Designing an antibody against the IRAK2 death domain

Our target is the death domain of human interleukin-1 receptor-associated kinase-like 2 (IRAK2).

Here is its sequence: LDDLCRNMDALSEWDWMEFASYVITDLTQLRKIKSMERVQGVSITRELLWWWGMRQATVQQLVDLLCRLELYRAAQIILNWK

And here is our starting antibody Fv, numbered sequentially along its heavy and light chains: VH: QVQLQESGPGLVKPSETLSLTCTVSGFIVGDYPWHWVRQAPGKGLEWLGVIYPNLYTGYNTPFTSRLTISVDTSKNQFSLKLSSVTAADTAVYYCARGLAGRLDHWGQGTLVTVSS VL: EIVLTQSPDFQSVTPKEKVTITCRASQSVEDSLHWYQQKPDQSPKLLIKHATQLVSGIPSRFSGSGSGTDFTLTINSLEAEDAATYYCQQMYKSPPTFGQGTKLEIK

Folding the sequences together gives this model.
Amino acid sequence: LDDLCRNMDALSEWDWMEFASYVITDLTQLRKIKSMERVQGVSITRELLWWWGMRQATVQQLVDLLCRLELYRAAQIILNWK
Amino acid sequence: QVQLQESGPGLVKPSETLSLTCTVSGFIVGDYPWHWVRQAPGKGLEWLGVIYPNLYTGYNTPFTSRLTISVDTSKNQFSLKLSSVTAADTAVYYCARGLAGRLDHWGQGTLVTVSS
Amino acid sequence: EIVLTQSPDFQSVTPKEKVTITCRASQSVEDSLHWYQQKPDQSPKLLIKHATQLVSGIPSRFSGSGSGTDFTLTINSLEAEDAATYYCQQMYKSPPTFGQGTKLEIK
Repeated sequence: LDDLCRNMDALSEWDWMEFASYVITDLTQLRKIKSMERVQGVSITRELLWWWGMRQATVQQLVDLLCRLELYRAAQIILNWK
Repeated sequence: QVQLQESGPGLVKPSETLSLTCTVSGFIVGDYPWHWVRQAPGKGLEWLGVIYPNLYTGYNTPFTSRLTISVDTSKNQFSLKLSSVTAADTAVYYCARGLAGRLDHWGQGTLVTVSS
Repeated sequence: EIVLTQSPDFQSVTPKEKVTITCRASQSVEDSLHWYQQKPDQSPKLLIKHATQLVSGIPSRFSGSGSGTDFTLTINSLEAEDAATYYCQQMYKSPPTFGQGTKLEIK
């Protein structure tokens, strides 16, 4: 999980927001998460995935979304989990 | 296949609101980010804004006070409203689909002229 | 805002020649740089995504190279139908921006 979050926290501003737009519908919470981008020790991807996991999202749904968005390095990190 | 068609008045008076609709066929409007881009006659392309599947909107800085982008899922459409227009807003307006950081499908464009 | 500067603004070229168009970004956009073709009275069409990747259905005479700040669109063996204006576009930071365009004409 840490490797995934590090990879995705380094995405372009645009790529991260496009991914987030499929994951979270609470725009107030999304703005709050994004505002923490520069806070030391915070992974905005970890915060975002926490919200998605509380909605019972599956690992397969995450892989499918990453592939649809052509975020293949992130998808490969997940597929390497054993 | 995705098909996009802009529609709306071709002539708008100064100080009024420019209103355009993009009708989408071949895909569900709620499944992708949707963009508006314009091109003044003889000029380059200018990005106006986007609406995302979660309805988050992003607008280009000069337009933040005048621009609203919205979605109507029941009609499979998304729309642009640009208030307080001037002659500088005369342009061809394009709608476009966003996918993975690029604009891969564009409408044919509609010319809007701002004139008294 | 990231400024994209294309070169040249205009070029008159002979069919079958190799044409090179450059795009320079004011700061790194990594590979989030895309190329579009716009023929007269038509909407833009995506040619190259992510700096180097040819879009399905686009002729193989088109190619892209570069990363970071310096990018090139190449047309090997230009055809008459390639007369158009070409734009680079970054989608790395908001707002997305376009280069000013490069107009190609056929002699």

Every structure and change in binding we discuss is a computer prediction, not a laboratory measurement.

(1) We begin with heavy valine 50 to tryptophan and heavy proline 53 to histidine. Predicted affinity is far lower, so the starting design remains the template, our best so far. In it, heavy Val50 rests against target Trp14, and heavy Pro53 against target Tyr22. Larger rings may crowd these places, but the candidate cannot be placed reliably enough to tell.

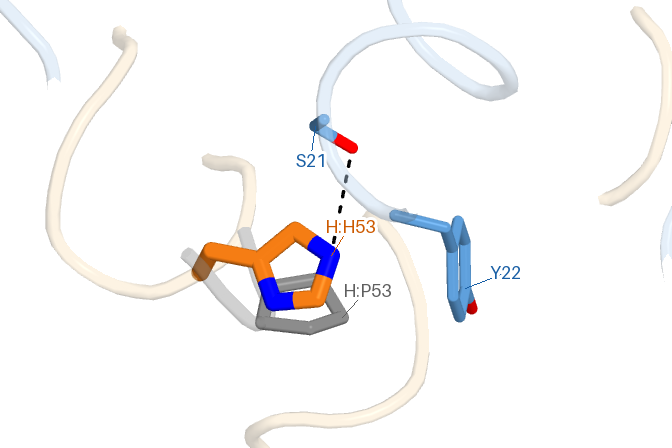
Heavy proline 53 to histidine beside target Ser21 and Tyr22, with the old side chain gray, the new one orange and target residues blue. Only one of the repeated predictions is pictured each time, with dashes for its possible hydrogen bonds; the text follows the consensus of the predictions, so the two can differ.

(2) Next come three heavy mutations: tyrosine 56 to glutamate, leucine 99 to asparagine and arginine 102 to asparagine. Predicted affinity is slightly higher, and this becomes the template. Heavy Tyr56 lies against target Met17, Leu27 and Arg31; glutamate gives up the methionine, keeps the leucine and pairs its charge with the arginine. Heavy position 99 stays peripheral, while heavy 102 loses its salt bridge to target Glu70. We cannot say which change helps.

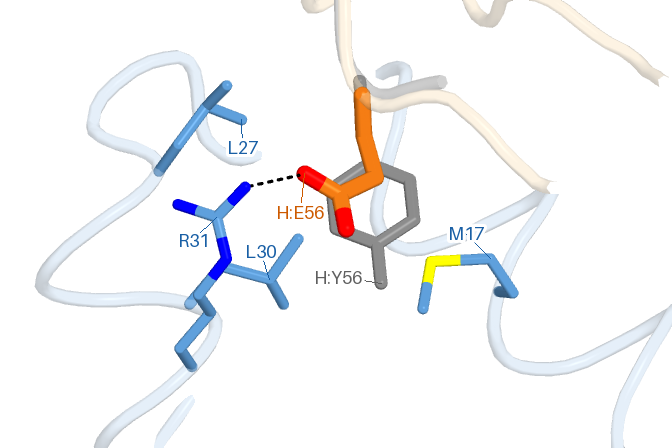
Heavy tyrosine 56 to glutamate, with target Met17, Leu27, Leu30 and Arg31.

(3) Now take heavy leucine 55 to glycine with light glutamine 53 to threonine. Predicted affinity hardly moves, and the template stays. Either residue at heavy 55 only grazes target Leu27, and light 53 loses a marginal contact with target Glu70. The salt bridge from heavy Glu56 to target Arg31 also disappears, which suggests it is worth little.

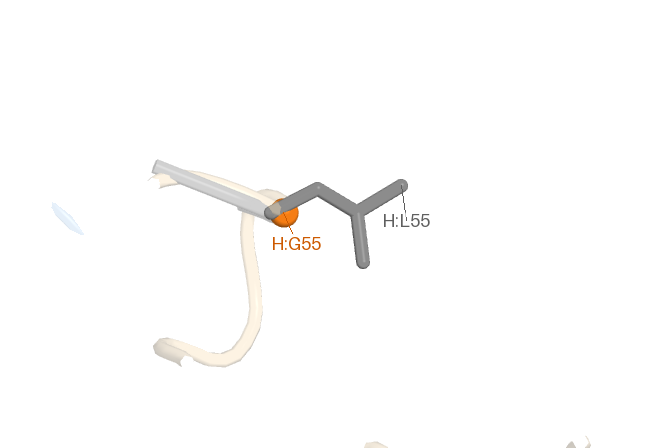
Heavy leucine 55 to glycine, with no target residue near enough to draw.

(4) This candidate combines heavy proline 53 to serine, light serine 32 to threonine and light methionine 91 to tyrosine. It has lower predicted affinity, so we drop it. Heavy Ser53 keeps target Tyr22 and adds a hydrogen bond to the backbone of target Ser21, while light 32 remains marginal. Light Tyr91 still meets target Trp14, but that ring trades heavy Trp47 and Val50 for heavy Leu103. The cost may lie in this rearrangement or in losing proline's rigidity.

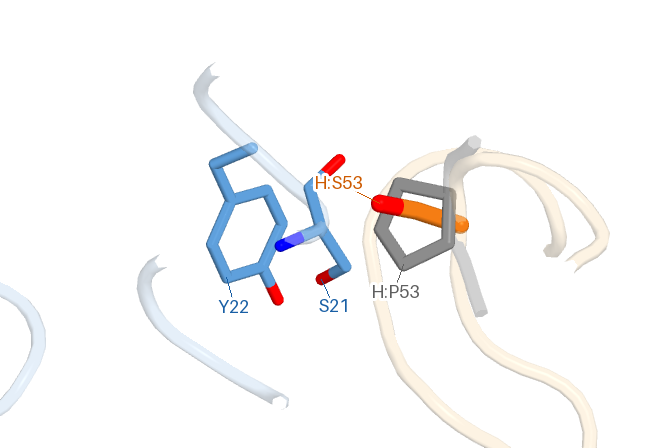
Heavy proline 53 to serine, next to target Ser21 and Tyr22.

(5) What about heavy tyrosine 32 to leucine, heavy proline 33 to lysine and light proline 96 to valine? Predicted affinity is much lower, and we keep the template. The original residues lean on target Arg68, Glu18 and Trp14, respectively. You might expect lysine to pair with the glutamate, but it may be too long for proline's place. The new pose is too uncertain to settle that.

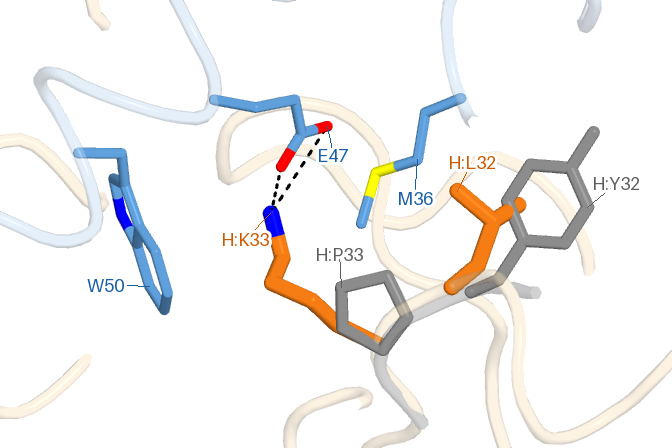
Heavy proline 33 to lysine and tyrosine 32 to leucine, with the old binder overlaid on the new pose near target Met36, Glu47 and Trp50.

(6) Here we have heavy glutamate 56 to tyrosine, light methionine 91 to glutamine and light lysine 93 to isoleucine. Slightly higher predicted affinity makes this the template. The restored tyrosine exchanges a salt bridge for hydrophobic contact with target Met17, Leu27 and Leu30. Light Gln91 stays against target Trp14 and adds hydrogen bonds to target Ser12 and Asp15, while light 93 loses a faint contact with target Glu13. Target Trp14 again trades heavy Trp47 and Val50 for heavy Leu103, so that shift need not spoil a candidate.

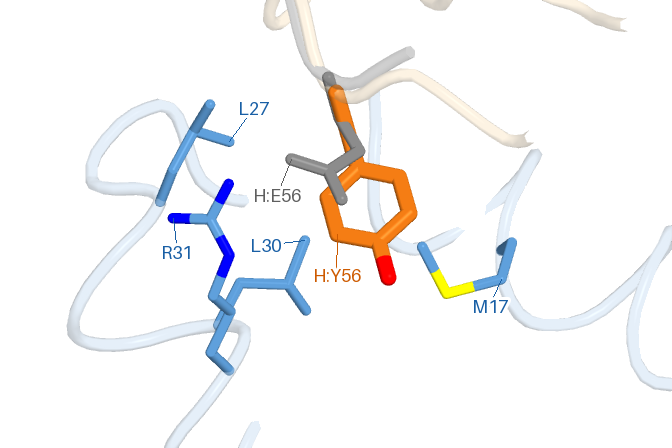
Heavy glutamate 56 to tyrosine, among target Met17, Leu27, Leu30 and Arg31.

(7) We turn to heavy asparagine 99 to phenylalanine and light proline 96 to threonine. Predicted affinity is about the same, so neither is kept. The phenylalanine only skims target Glu18, Arg68 and Glu70, and threonine, like proline, touches target Trp14. That ring regains heavy Trp47 and Val50 and loses heavy Leu103, while light Gln91 loses its hydrogen bond to target Ser12. Gains and losses may cancel.

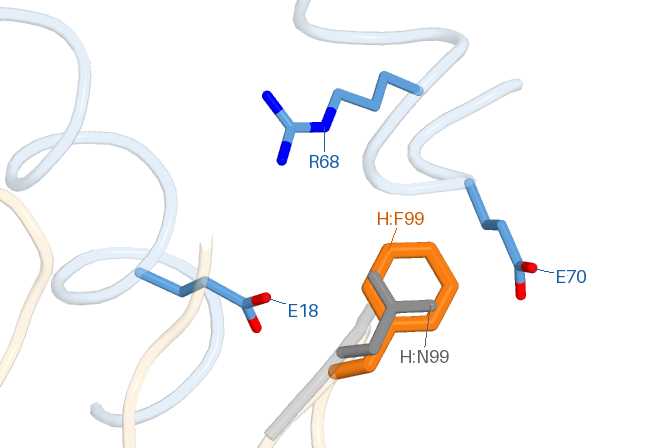
Heavy asparagine 99 to phenylalanine, near target Glu18, Arg68 and Glu70.

(8) Pair light proline 96 to threonine with light glutamine 91 to methionine instead, and predicted affinity comes out slightly higher. Both enter the template. Methionine gives up glutamine's hydrogen bonds, but both new residues touch target Trp14. Heavy Trp47 and Val50 replace heavy Leu103 against that ring, and the backbone of light Ile93 gains a hydrogen bond to the same residue. A well-seated tryptophan may outweigh the lost polar contacts.

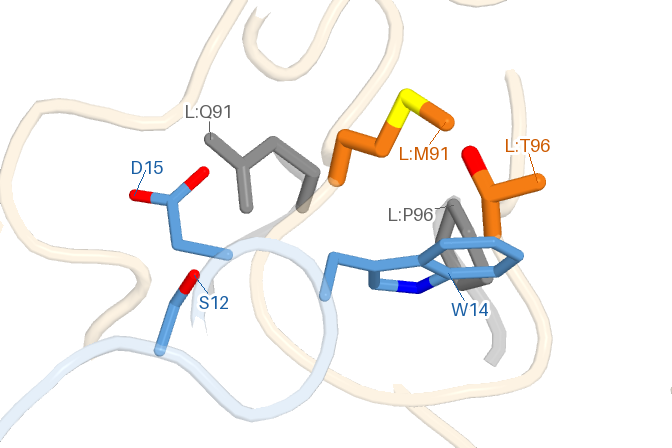
Light glutamine 91 to methionine and proline 96 to threonine, with target Ser12, Trp14 and Asp15.

(9) The next candidate carries heavy leucine 55 to glycine, light isoleucine 93 to lysine and light threonine 96 to proline. Its predicted affinity is lower, and the template holds. Heavy 55 remains marginal, and light Lys93 keeps the backbone bond while reaching target Glu13. Proline still touches target Trp14, which loses heavy His35 and gains heavy Tyr52. Since the glycine is tolerated in candidate 3, we might suspect the altered tryptophan pocket, though no mutation is isolated.

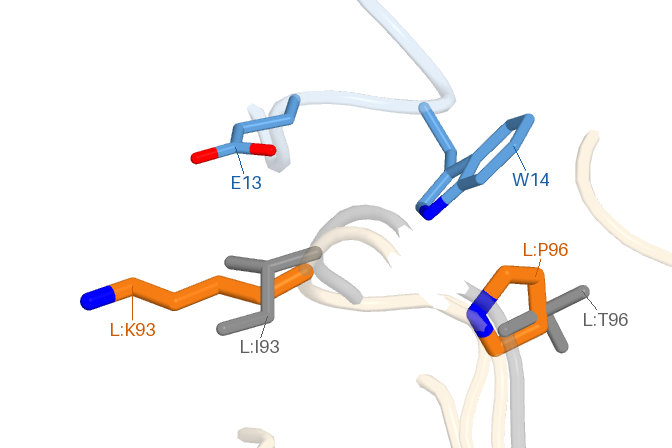
Light isoleucine 93 to lysine and threonine 96 to proline, beside target Glu13 and Trp14.

(10) Now consider heavy asparagine 99 to phenylalanine with light isoleucine 93 to lysine. Predicted affinity edges higher, giving us a new template. The phenylalanine again only brushes the target, light 93 keeps its backbone bond to target Trp14, and heavy Ala100 loses touch with target Leu69. These contacts do not explain the gain.

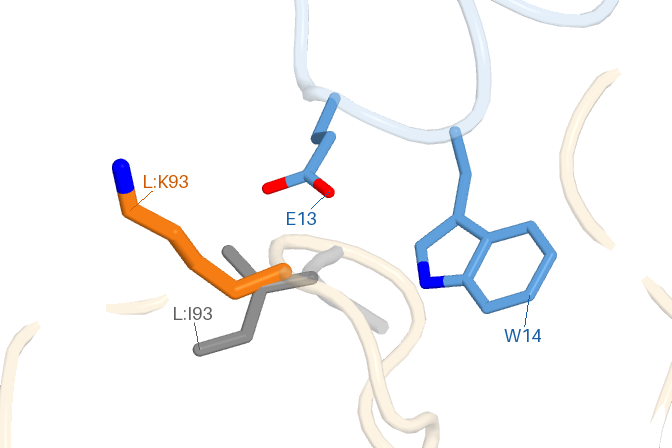
Light isoleucine 93 to lysine, with target Glu13 and Trp14.

(11) With heavy proline 33 to leucine, heavy glycine 101 to threonine and light methionine 91 to glutamine, predicted affinity is essentially unchanged. The template stays. Heavy 33 still meets target Glu18, and light 91 target Trp14. Heavy Thr101 preserves glycine's backbone bond to target Glu18, touches Trp14, and adds hydrogen bonds to Asp15 and Glu18 on the target. Meanwhile, heavy Tyr56 loses target Leu30. The new bonds may only repay the cost of stripping water from polar groups.

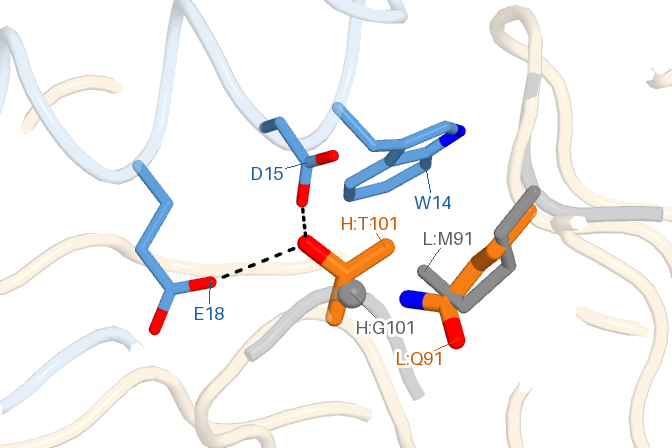
Heavy glycine 101 to threonine and light methionine 91 to glutamine, around target Trp14, Asp15 and Glu18.

(12) Next are heavy proline 33 to arginine and heavy alanine 100 to lysine. We get lower predicted affinity and keep neither. Heavy Lys100 retains alanine's contacts and adds a salt bridge to target Glu70. But heavy Arg33 bonds to the backbone of target Trp14 instead of resting on target Glu18, and that glutamate loses its bond to the heavy Gly101 backbone. Disturbing it plausibly costs more than the new charge pair returns.

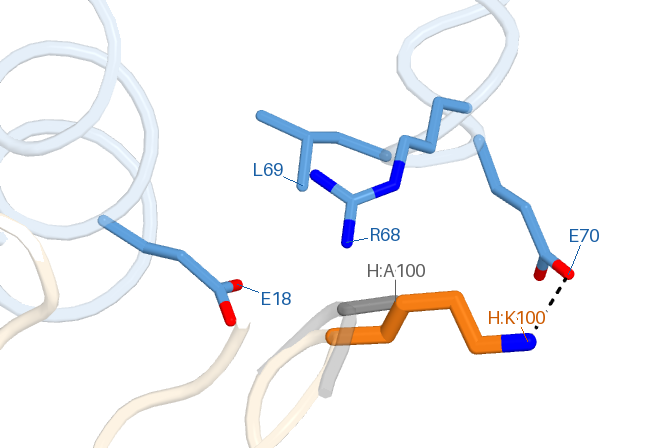
Heavy alanine 100 to lysine, with target Glu18, Arg68, Leu69 and Glu70.

(13) This candidate changes heavy asparagine 54 to valine and heavy phenylalanine 99 to tyrosine. Predicted affinity is far lower, so it is set aside. Heavy Asn54 sits against target Ser21 and Leu27 and hydrogen-bonds to the backbone of target Ile24. Valine's side chain cannot make that bond and settles against target Ser21 and Thr25, while heavy Pro53 loses target Tyr22. These losses probably dominate, even though heavy Tyr99 bonds to the backbone of target Arg68 and light Lys93 gains a salt bridge to target Glu13.

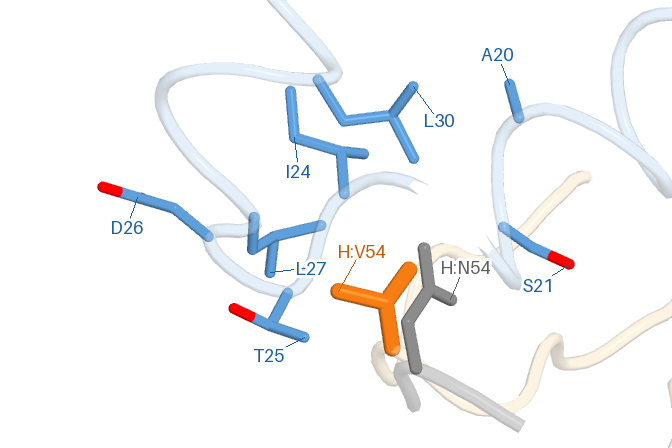
Heavy asparagine 54 to valine, among target residues including Ser21, Ile24, Thr25 and Leu27.

(14) Take heavy asparagine 102 to arginine, light glutamate 30 to aspartate and light threonine 96 to serine. Predicted affinity stays about level, and the template stands. Arginine restores the salt bridge to target Glu70, light 30 loses a faint contact with target Ala10, and serine still touches target Trp14. The backbone of heavy Asp31 loses its bond to target Arg68. Again, an added salt bridge comes with no net gain.

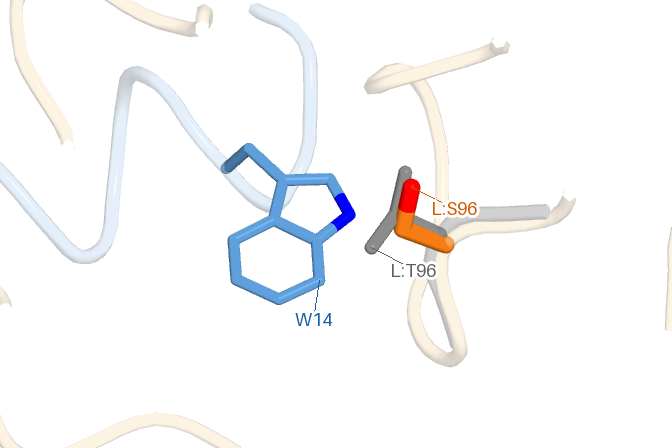
Light threonine 96 to serine, against target Trp14.

Our best design is therefore candidate 10: VH: QVQLQESGPGLVKPSETLSLTCTVSGFIVGDYPWHWVRQAPGKGLEWLGVIYPNLYTGYNTPFTSRLTISVDTSKNQFSLKLSSVTAADTAVYYCARGFAGNLDHWGQGTLVTVSS VL: EIVLTQSPDFQSVTPKEKVTITCRASQSVEDSLHWYQQKPDQSPKLLIKHATQLVSGIPSRFSGSGSGTDFTLTINSLEAEDAATYYCQQMYKSPTTFGQGTKLEIK

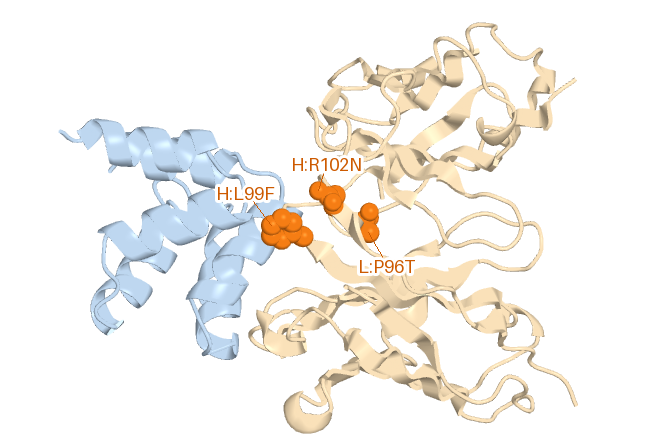
The whole final complex, with the target pale blue, the binder pale orange and side chains that differ from the start as orange spheres.

Its net mutations are heavy leucine 99 to phenylalanine, heavy arginine 102 to asparagine and light proline 96 to threonine. The small steps add up to far higher predicted affinity than the start, with a confidently modelled interface. Of the three, only light Thr96 makes steady target contact, so the contacts explain the gain only in part.

So what does this target want? The predictions favor enclosing target Trp14 with heavy His35, Trp47 and Val50 and light Met91 and Ser94, plus a small hydroxyl-bearing residue at light 96. They favor an uncharged heavy 33, proline or perhaps leucine, against target Glu18, with the backbones of heavy 100 and 101 bonding to that glutamate. They also favor heavy Pro53 against target Tyr22 and a hydrogen-bonding asparagine at heavy 54. Tyrosine at heavy 56 suits the hydrophobic patch around target Leu27, though glutamate is tolerated.

Because the mutations come in groups, the warnings are inferences: the predictions lean against bulky rings at heavy 50 and 53, long positive side chains at heavy 33, and valine at heavy 54. Above all, they favor preserving close packing and backbone hydrogen bonds over collecting extra salt bridges.